Designing a minibinder for a bacterial Ig-like domain

The target is a bacterial Ig-like domain-containing protein from Bacteroidales.

Target sequence: MLETYINSLDIRMELEDSIFSMYPDTLHMNIINNSDYKLLTGSRYSMKYFESGIWKSISQLENTIWADVEIPVDPQSSRGSDAILFIRNLKPGRYRIEKEFSIVIPTIKRSPNNIRITLSDEFILK

Starting binder sequence: MSEVEKMLEQLPEEIAEILKEKAEEAAEGEEVHFHFGDKEAGKKAALKIKQLEMLVEELEEEE

In silico complex, binder last:
């Protein structure tokens, strides 16, 4: 019973496409929430690129003003999420997009909204 | 044995200790953060959150 329930849980973020031969205007993502928890996120994302064995932050995003929105993903649901790429002059290579989510766990008395996870997926720009 | 004890016995000792530390942080009202860096993290993320919830509930009952 508990093992079967645990095996049915799945929280992930994935890109619709992971390989681009031209610089895309938008990354289309799906947030899959096969759990009993409500997820909260916003418009903010971060990106890293892989160079010389190291994941490096893309500094152009560090000064971005993000829209002040709250985006829920209800329990046992999926939601599309678009990341508008306003970064210029991305070079061909391996990238990772990351988003942070709050997981609402009402049974945690002191901090029901303070459990955070970062989900990610990779893409290739040729 | 309890579901929490069964869960902890199935984990590698190092992982169980990290989870206990994060559960204590969450029970005290501190922010807890997990980072999952690939697509295969989906079941791991959900499982870790369920495990965290179970531990926090046990800690809060002891207080």
């Amino acid at each position: 019973m508990l093992e079967t329930y645990i095996n049915s849980l799945d929280i992930r973020m994935e890109l619709e496409d992971s390989i681009f031969s031209m610089y895309p205007d938008t990354l289309h993502m799906n947030i899959i929430n096969n759990s009993d928890y409500k997820l909260l996120t916003g418009s903010r994302y971060s990106m890293k690129y892989f160079e010389s064995g190291i994941w490096k932050s893309i500094s152009q995003l560090e000064n971005t003003i993000w829209a002040d929105v709250e985006i829920p993903v209800d329990p046992q649901s999926s939601r599309g999420s678009d990341a508008i790429l306003f970064i210029r002059n991305l070079k061909p290579g391996r990238y990772r997009i990351e988003k942070e989510f709050s997981i609402v766990i009402p049974t945690i008395k002191r901090s029901p909204n303070n459990i955070r996870i970062t989900l990610s997926d990779e893409f290739i720009l040729k | 044995m309890s579901e929490v004890e069964k869960m902890l016995e199935q984990l590698p000792e190092e992982i169980a200790e990290i989870l206990k530390e994060k559960a204590e942080e969450a029970a005290e009202g501190e922010e807890v953060h997990f980072h999952f860096g690939d697509k295969e993290a989906g079941k791991k993320a959900a499982l870790k959150i369920k495990q965290l919830e179970m531990l926090v509930e046990e800690l809060e009952e002891e207080e």

All structures here are predicted, and each effect comes from comparing computed interfaces rather than from measurement.

Round 1. Does Q51I make the starting design a better binder?

Result: Yes, it is predicted to, and it becomes the running best. In the binder's third helix, Q51 has no stable target contact, while isoleucine just grazes target L2. Nearby, binder E3 gains contact with target M1, and binder M7 with L2 and Y5, though binder K39 loses its salt bridge to D121. The gain may come from more nonpolar packing around the target's N-terminus.

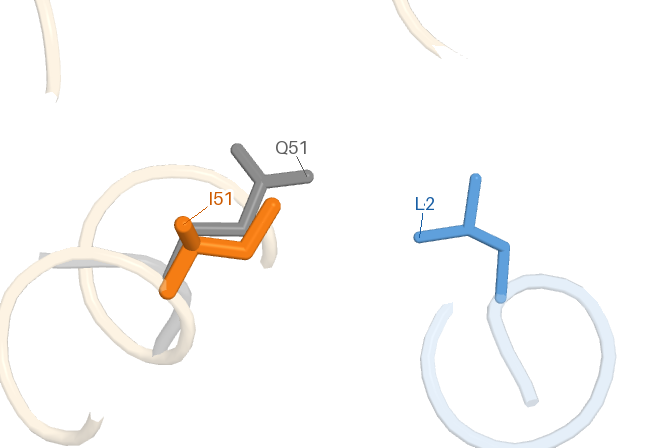
Q51I beside target L2, with the old side chain gray, the new one orange and target residues blue. These views use one predicted model apiece and draw its polar contacts as dashes; the text counts only contacts that most of the models share.

Round 2. Does I49L affect how the binder binds the target?

Result: It seems to: predicted binding weakens, so isoleucine stays. Both side chains at this third-helix position rest against target Y37 and I103, and leucine even adds a backbone hydrogen bond to Y37. However, the binder's first helix loses contacts with target M1, L2 and Y5, gaining only I6. Leucine's different branching may shift how the binder sits.

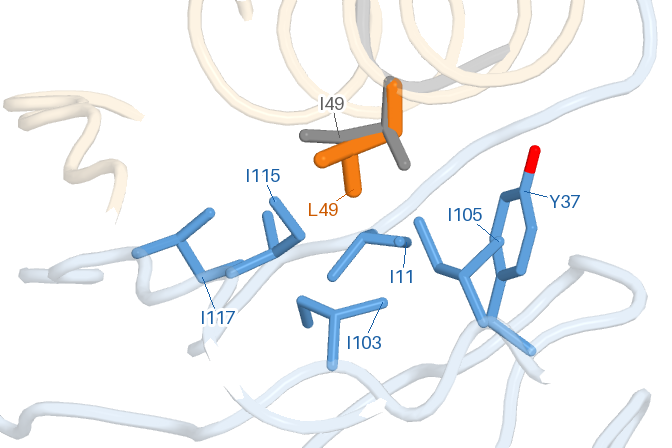
I49L among target Y37, I103, I105, I115 and I117.

Round 3. Does G37K+A46G+K50R weaken binding?

Result: Yes, sharply in the prediction, and the set is dropped. In the running best, loop residue G37 hydrogen-bonds through its backbone to target S120, while in the third helix A46 lies against target L9, D10 and I11, and K50 against Y5. The variant cannot be placed reliably on the target, so contacts cannot explain the loss.

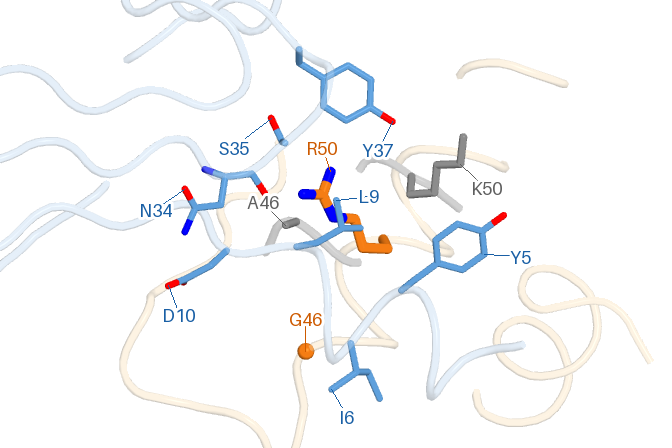
A46G+K50R overlaid on the earlier design's pose, near target Y5, L9, D10 and Y37.

Round 4. After A46G+K50R, does the binder bind more or less avidly?

Result: Much more avidly, the model suggests, and this is the new running best. Glycine gives up most of alanine's packing. Arginine keeps lysine's contact with target Y5 and adds packing on L9, a salt bridge to D36 and a hydrogen bond to Y37. Its long reach and multiple hydrogen-bond donors plausibly suit this acidic, aromatic patch, though neither substitution is tested alone. Round 3 differs only by G37K, so that lysine is harmful in this setting.

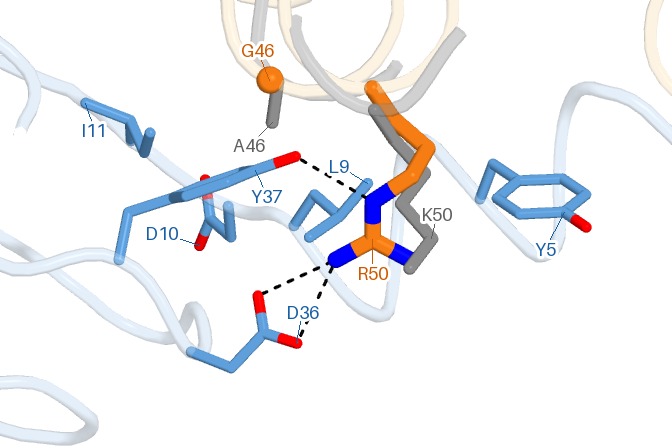
A46G+K50R with target Y5, L9, D10, I11, D36 and Y37.

Round 5. Might the E3P+M7R+Q10R variant be expected to bind more poorly?

Result: Yes, much poorer binding is expected, and it is discarded. In the binder's first helix, E3 hydrogen-bonds to target Y5, M7 packs against L2 and Y5, and Q10 against L2. None of the replacements holds a lasting contact, and binder L11 also leaves L2. Two added charges probably fit this nonpolar surface badly, and proline cannot replace glutamate's side-chain hydrogen bond.

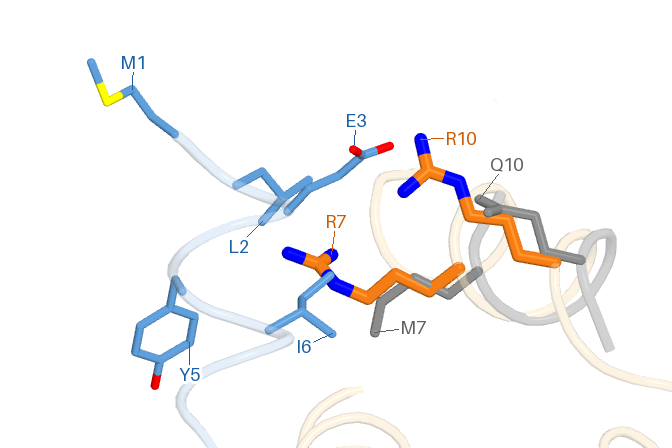
M7R+Q10R near target M1, L2, Y5 and I6.

Round 6. On the present running best, is I49L a help, a hindrance, or neither?

Result: A large predicted hindrance, so I49 remains. Isoleucine now touches target Y37, I103 and I117, while leucine misses I117. The first helix again loses contacts, here with target L2 and Y5, despite gains along the binder's strand. Two losses suggest that shape matters here as well as hydrophobicity.

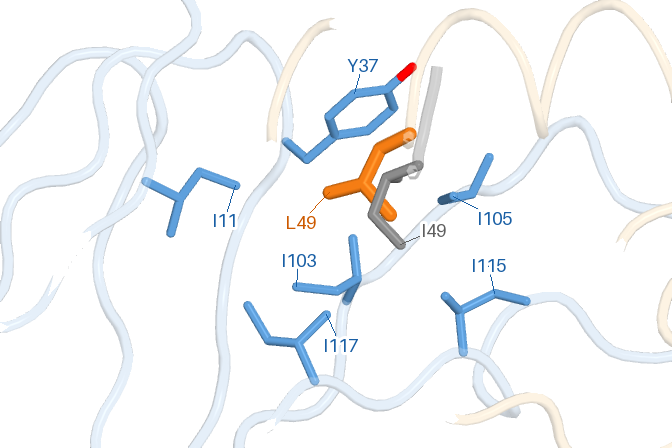
I49L with target Y37, I103 and I117 among the residues drawn.

Round 7. Does E28A+G37K+K44L make this a better binder?

Result: Yes, by prediction, and all three enter the running best. Position 28, in the second helix, only skims target R110 either way. K37 packs against target R96, replacing glycine's backbone hydrogen bond to it. In the third helix, L44 settles on target I6, which lysine hardly reached, a sensible nonpolar match. No single substitution can claim the gain, but the cost of G37K apparently depends on its companions.

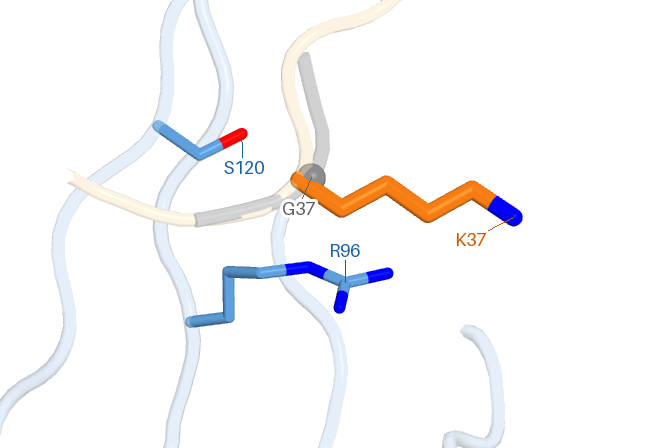
G37K beside target R96 and S120.

Round 8. Does E30S+E31Q affect binding?

Result: It doesn't appear to in the model, and the running best stands. Loop position 30 barely reaches the target either way. Q31 keeps glutamate's packing on target N114 and R116, losing both the salt bridge to R116 and the like-charge encounter with E100. Those effects may cancel.

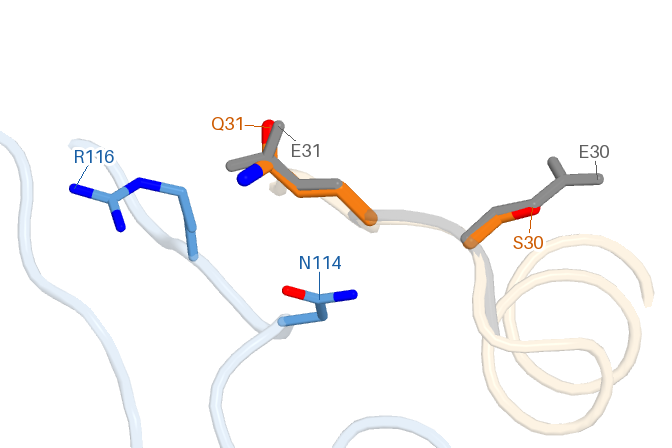
E30S+E31Q near target N114 and R116.

Round 9. Does K6P+V32F weaken binding?

Result: Yes, the predicted loss is large, and neither is kept. P6 still touches target M1. In the binder's strand, F32 preserves valine's backbone hydrogen bonds to target N114 and R116 and its packing on I115. Binder H35 loses a hydrogen bond to target E98, but contacts explain little. Proline may distort the first helix, or phenylalanine may be too bulky.

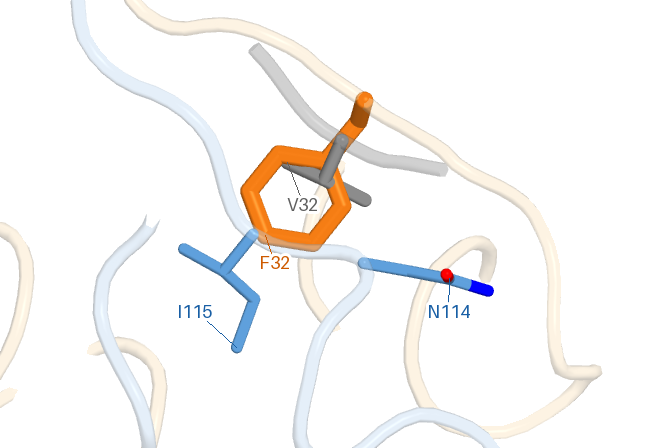
V32F next to target N114 and I115.

Round 10. After L11V+L47M, does the binder bind more or less avidly?

Result: Less avidly, it is predicted, so both leucines stay. Binder L11, in the loop after the first helix, packs against target L2, which the shorter valine scarcely reaches. Third-helix L47 covers target L2, Y5 and I6, whereas methionine keeps only I6. Thinner coverage of this hydrophobic patch is a likely cause.

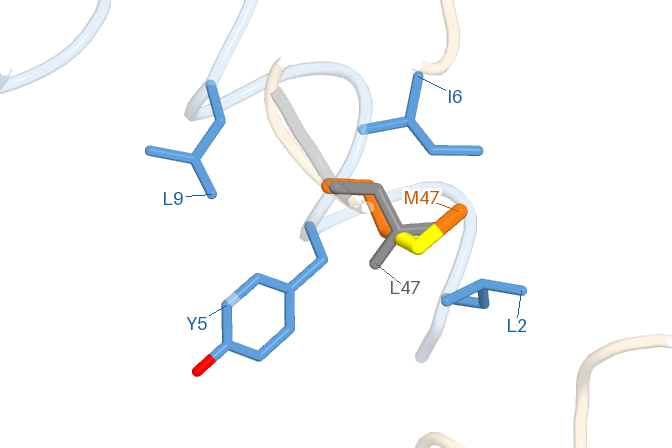
L47M facing target L2, Y5, I6 and L9.

Round 11. Might the A27I+E60Y variant be expected to bind more poorly?

Result: No; predicted binding is similar, and the running best is unchanged. Second-helix A27 only brushes target R110, and isoleucine makes no persistent contact. Near the end of the third helix, Y60 packs on target K109 and hydrogen-bonds to its backbone just as glutamate does, so a negative charge seems unnecessary there.

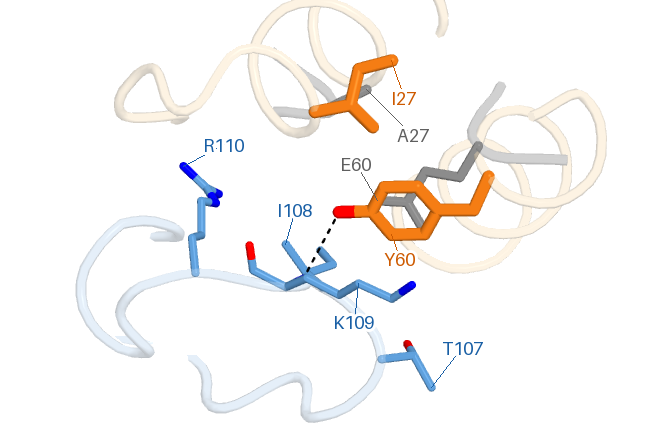
A27I+E60Y near target T107, I108, K109 and R110.

Round 12. What is the verdict on A26G+K37I+E60K: help, hindrance, or neither?

Result: A severe hindrance in the prediction, and it is set aside. In the running best, second-helix A26 makes a backbone hydrogen bond to target S111, K37 rests on target R96 and E60 holds target K109. The variant's placement is uncertain, leaving no new contacts to read. Glycine could loosen the helix, or K60 could be repelled by target K109 and R110.

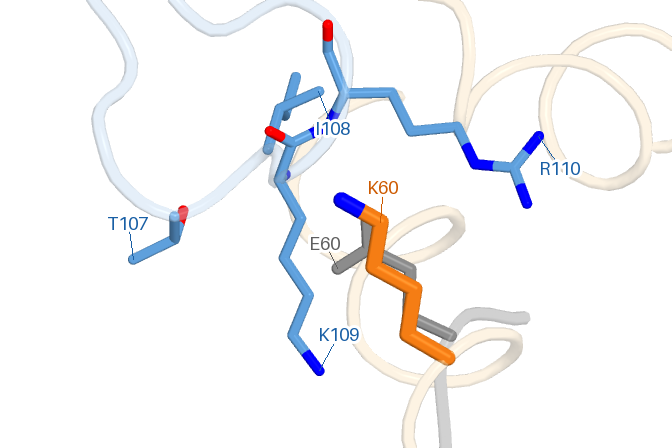
E60K overlaid on the earlier design's pose, near target K109 and R110.

Round 13. Does M7F+K37G make this a better binder?

Result: No, a far worse one by prediction, so M7 and K37 remain. Phenylalanine touches target M1, L2 and Y5 as methionine does, but binder L11 loses L2. Glycine trades packing on target R96 for a backbone hydrogen bond. Since G37 served in earlier running bests, the rigid ring may be crowding the patch, although the two effects are not separated.

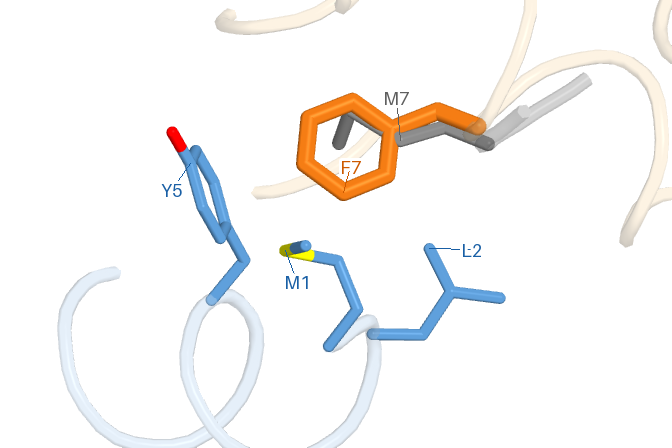
M7F against target M1, L2 and Y5.

Round 14. Does K39F+E53R affect how the binder binds?

Result: It seems to: modelled binding weakens greatly, and the pair is dropped. In the third helix, K39 forms a salt bridge with target D121, while E53 hydrogen-bonds to target Y37 and T107 and packs on I105. The variant has no dependable bound structure. Phenylalanine cannot form that salt bridge, and arginine cannot accept hydrogen bonds as glutamate does, so either could be responsible.

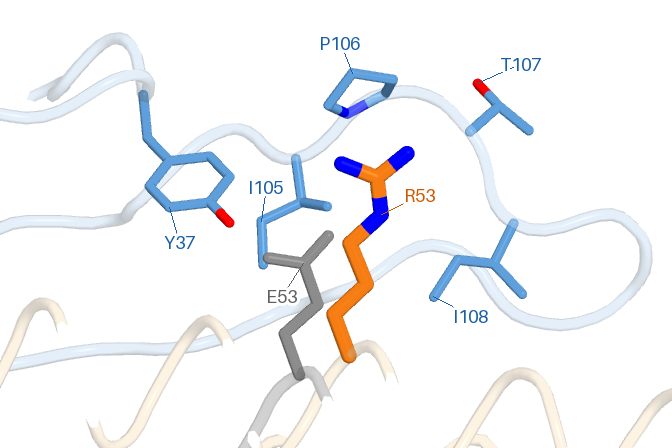
E53R near target Y37, I105 and T107.

Round 15. Does E30K weaken binding?

Result: No, predicted binding looks unaffected, and the running best keeps E30. Both side chains only graze target S111 and N114. This loop position probably lies too far out for its charge to matter.

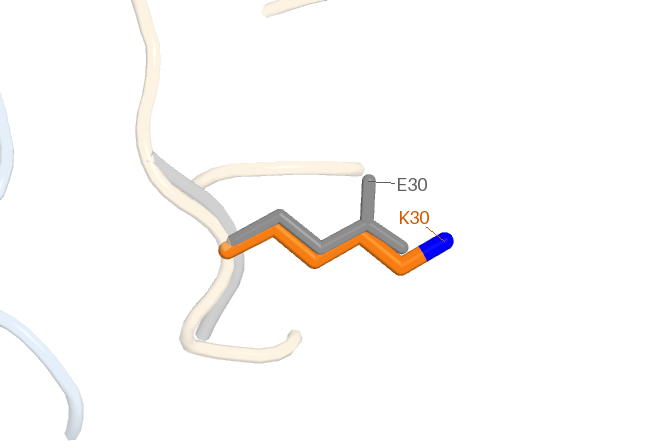
E30K, with no target residue close enough to draw.

Round 16. After E3D+A26L, does the binder bind more or less avidly?

Result: Far less avidly, according to the model, and neither is adopted. Binder E3 hydrogen-bonds to and packs against target Y5, and the backbone of A26 bonds to target S111. With no trustworthy placement for the variant, the cause stays open: aspartate may be too short, or leucine too large.

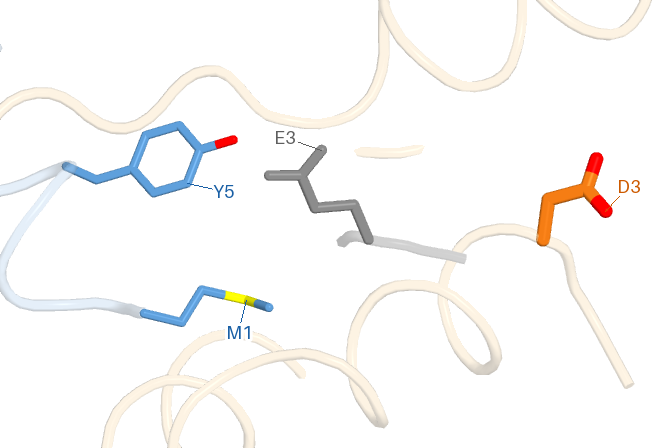
E3D overlaid on the earlier design's pose, near target M1 and Y5.

The best design overall comes from round 7 and carries E28A+G37K+K44L+A46G+K50R+Q51I. It is predicted to bind far better than the start, with a confidently modelled interface.

Final binder sequence: MSEVEKMLEQLPEEIAEILKEKAEEAAAGEEVHFHFKDKEAGKLAGLKIRILEMLVEELEEEE

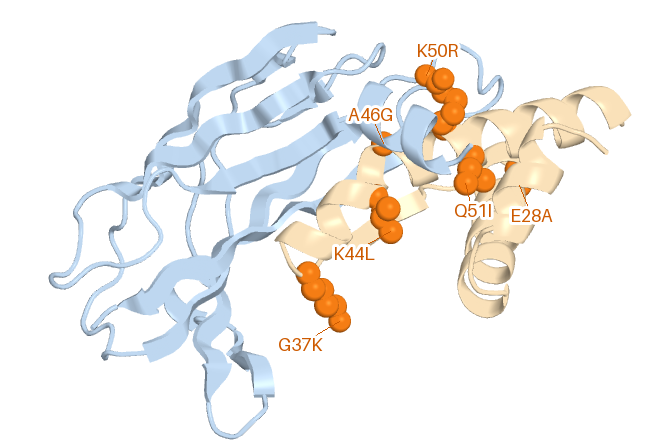
The final complex, with the target pale blue, the binder pale orange and side chains that differ from the start as orange spheres.

The predictions favor a binder whose strand, through V32, F34 and F36, pairs with the target backbone from N114 to S120 and lays hydrophobic side chains on I115, I117 and L119. They also favor nonpolar cover for the target's N-terminal patch of M1, L2, Y5 and I6, supplied by binder M7, L11, L44 and L47. The clearest single preference is isoleucine at binder position 49, against target Y37, I103 and I117.

Among polar contacts, the favored design has arginine at 50 for target D36 and Y37, introduced together with G46, glutamate at 53 for Y37 and T107, lysine at 39 for D121, and glutamate at 3 for Y5. Binder position 30 is permissive, Q31 and Y60 appear tolerated, and K37 depends on context.

The predictions argue against leucine at 49. Less certainly, because these substitutions come in groups, they disfavor proline or arginine in the first helix, phenylalanine at 7, 32 or 39, replacing A26, L11 or L47, and positive charge at 53 or 60.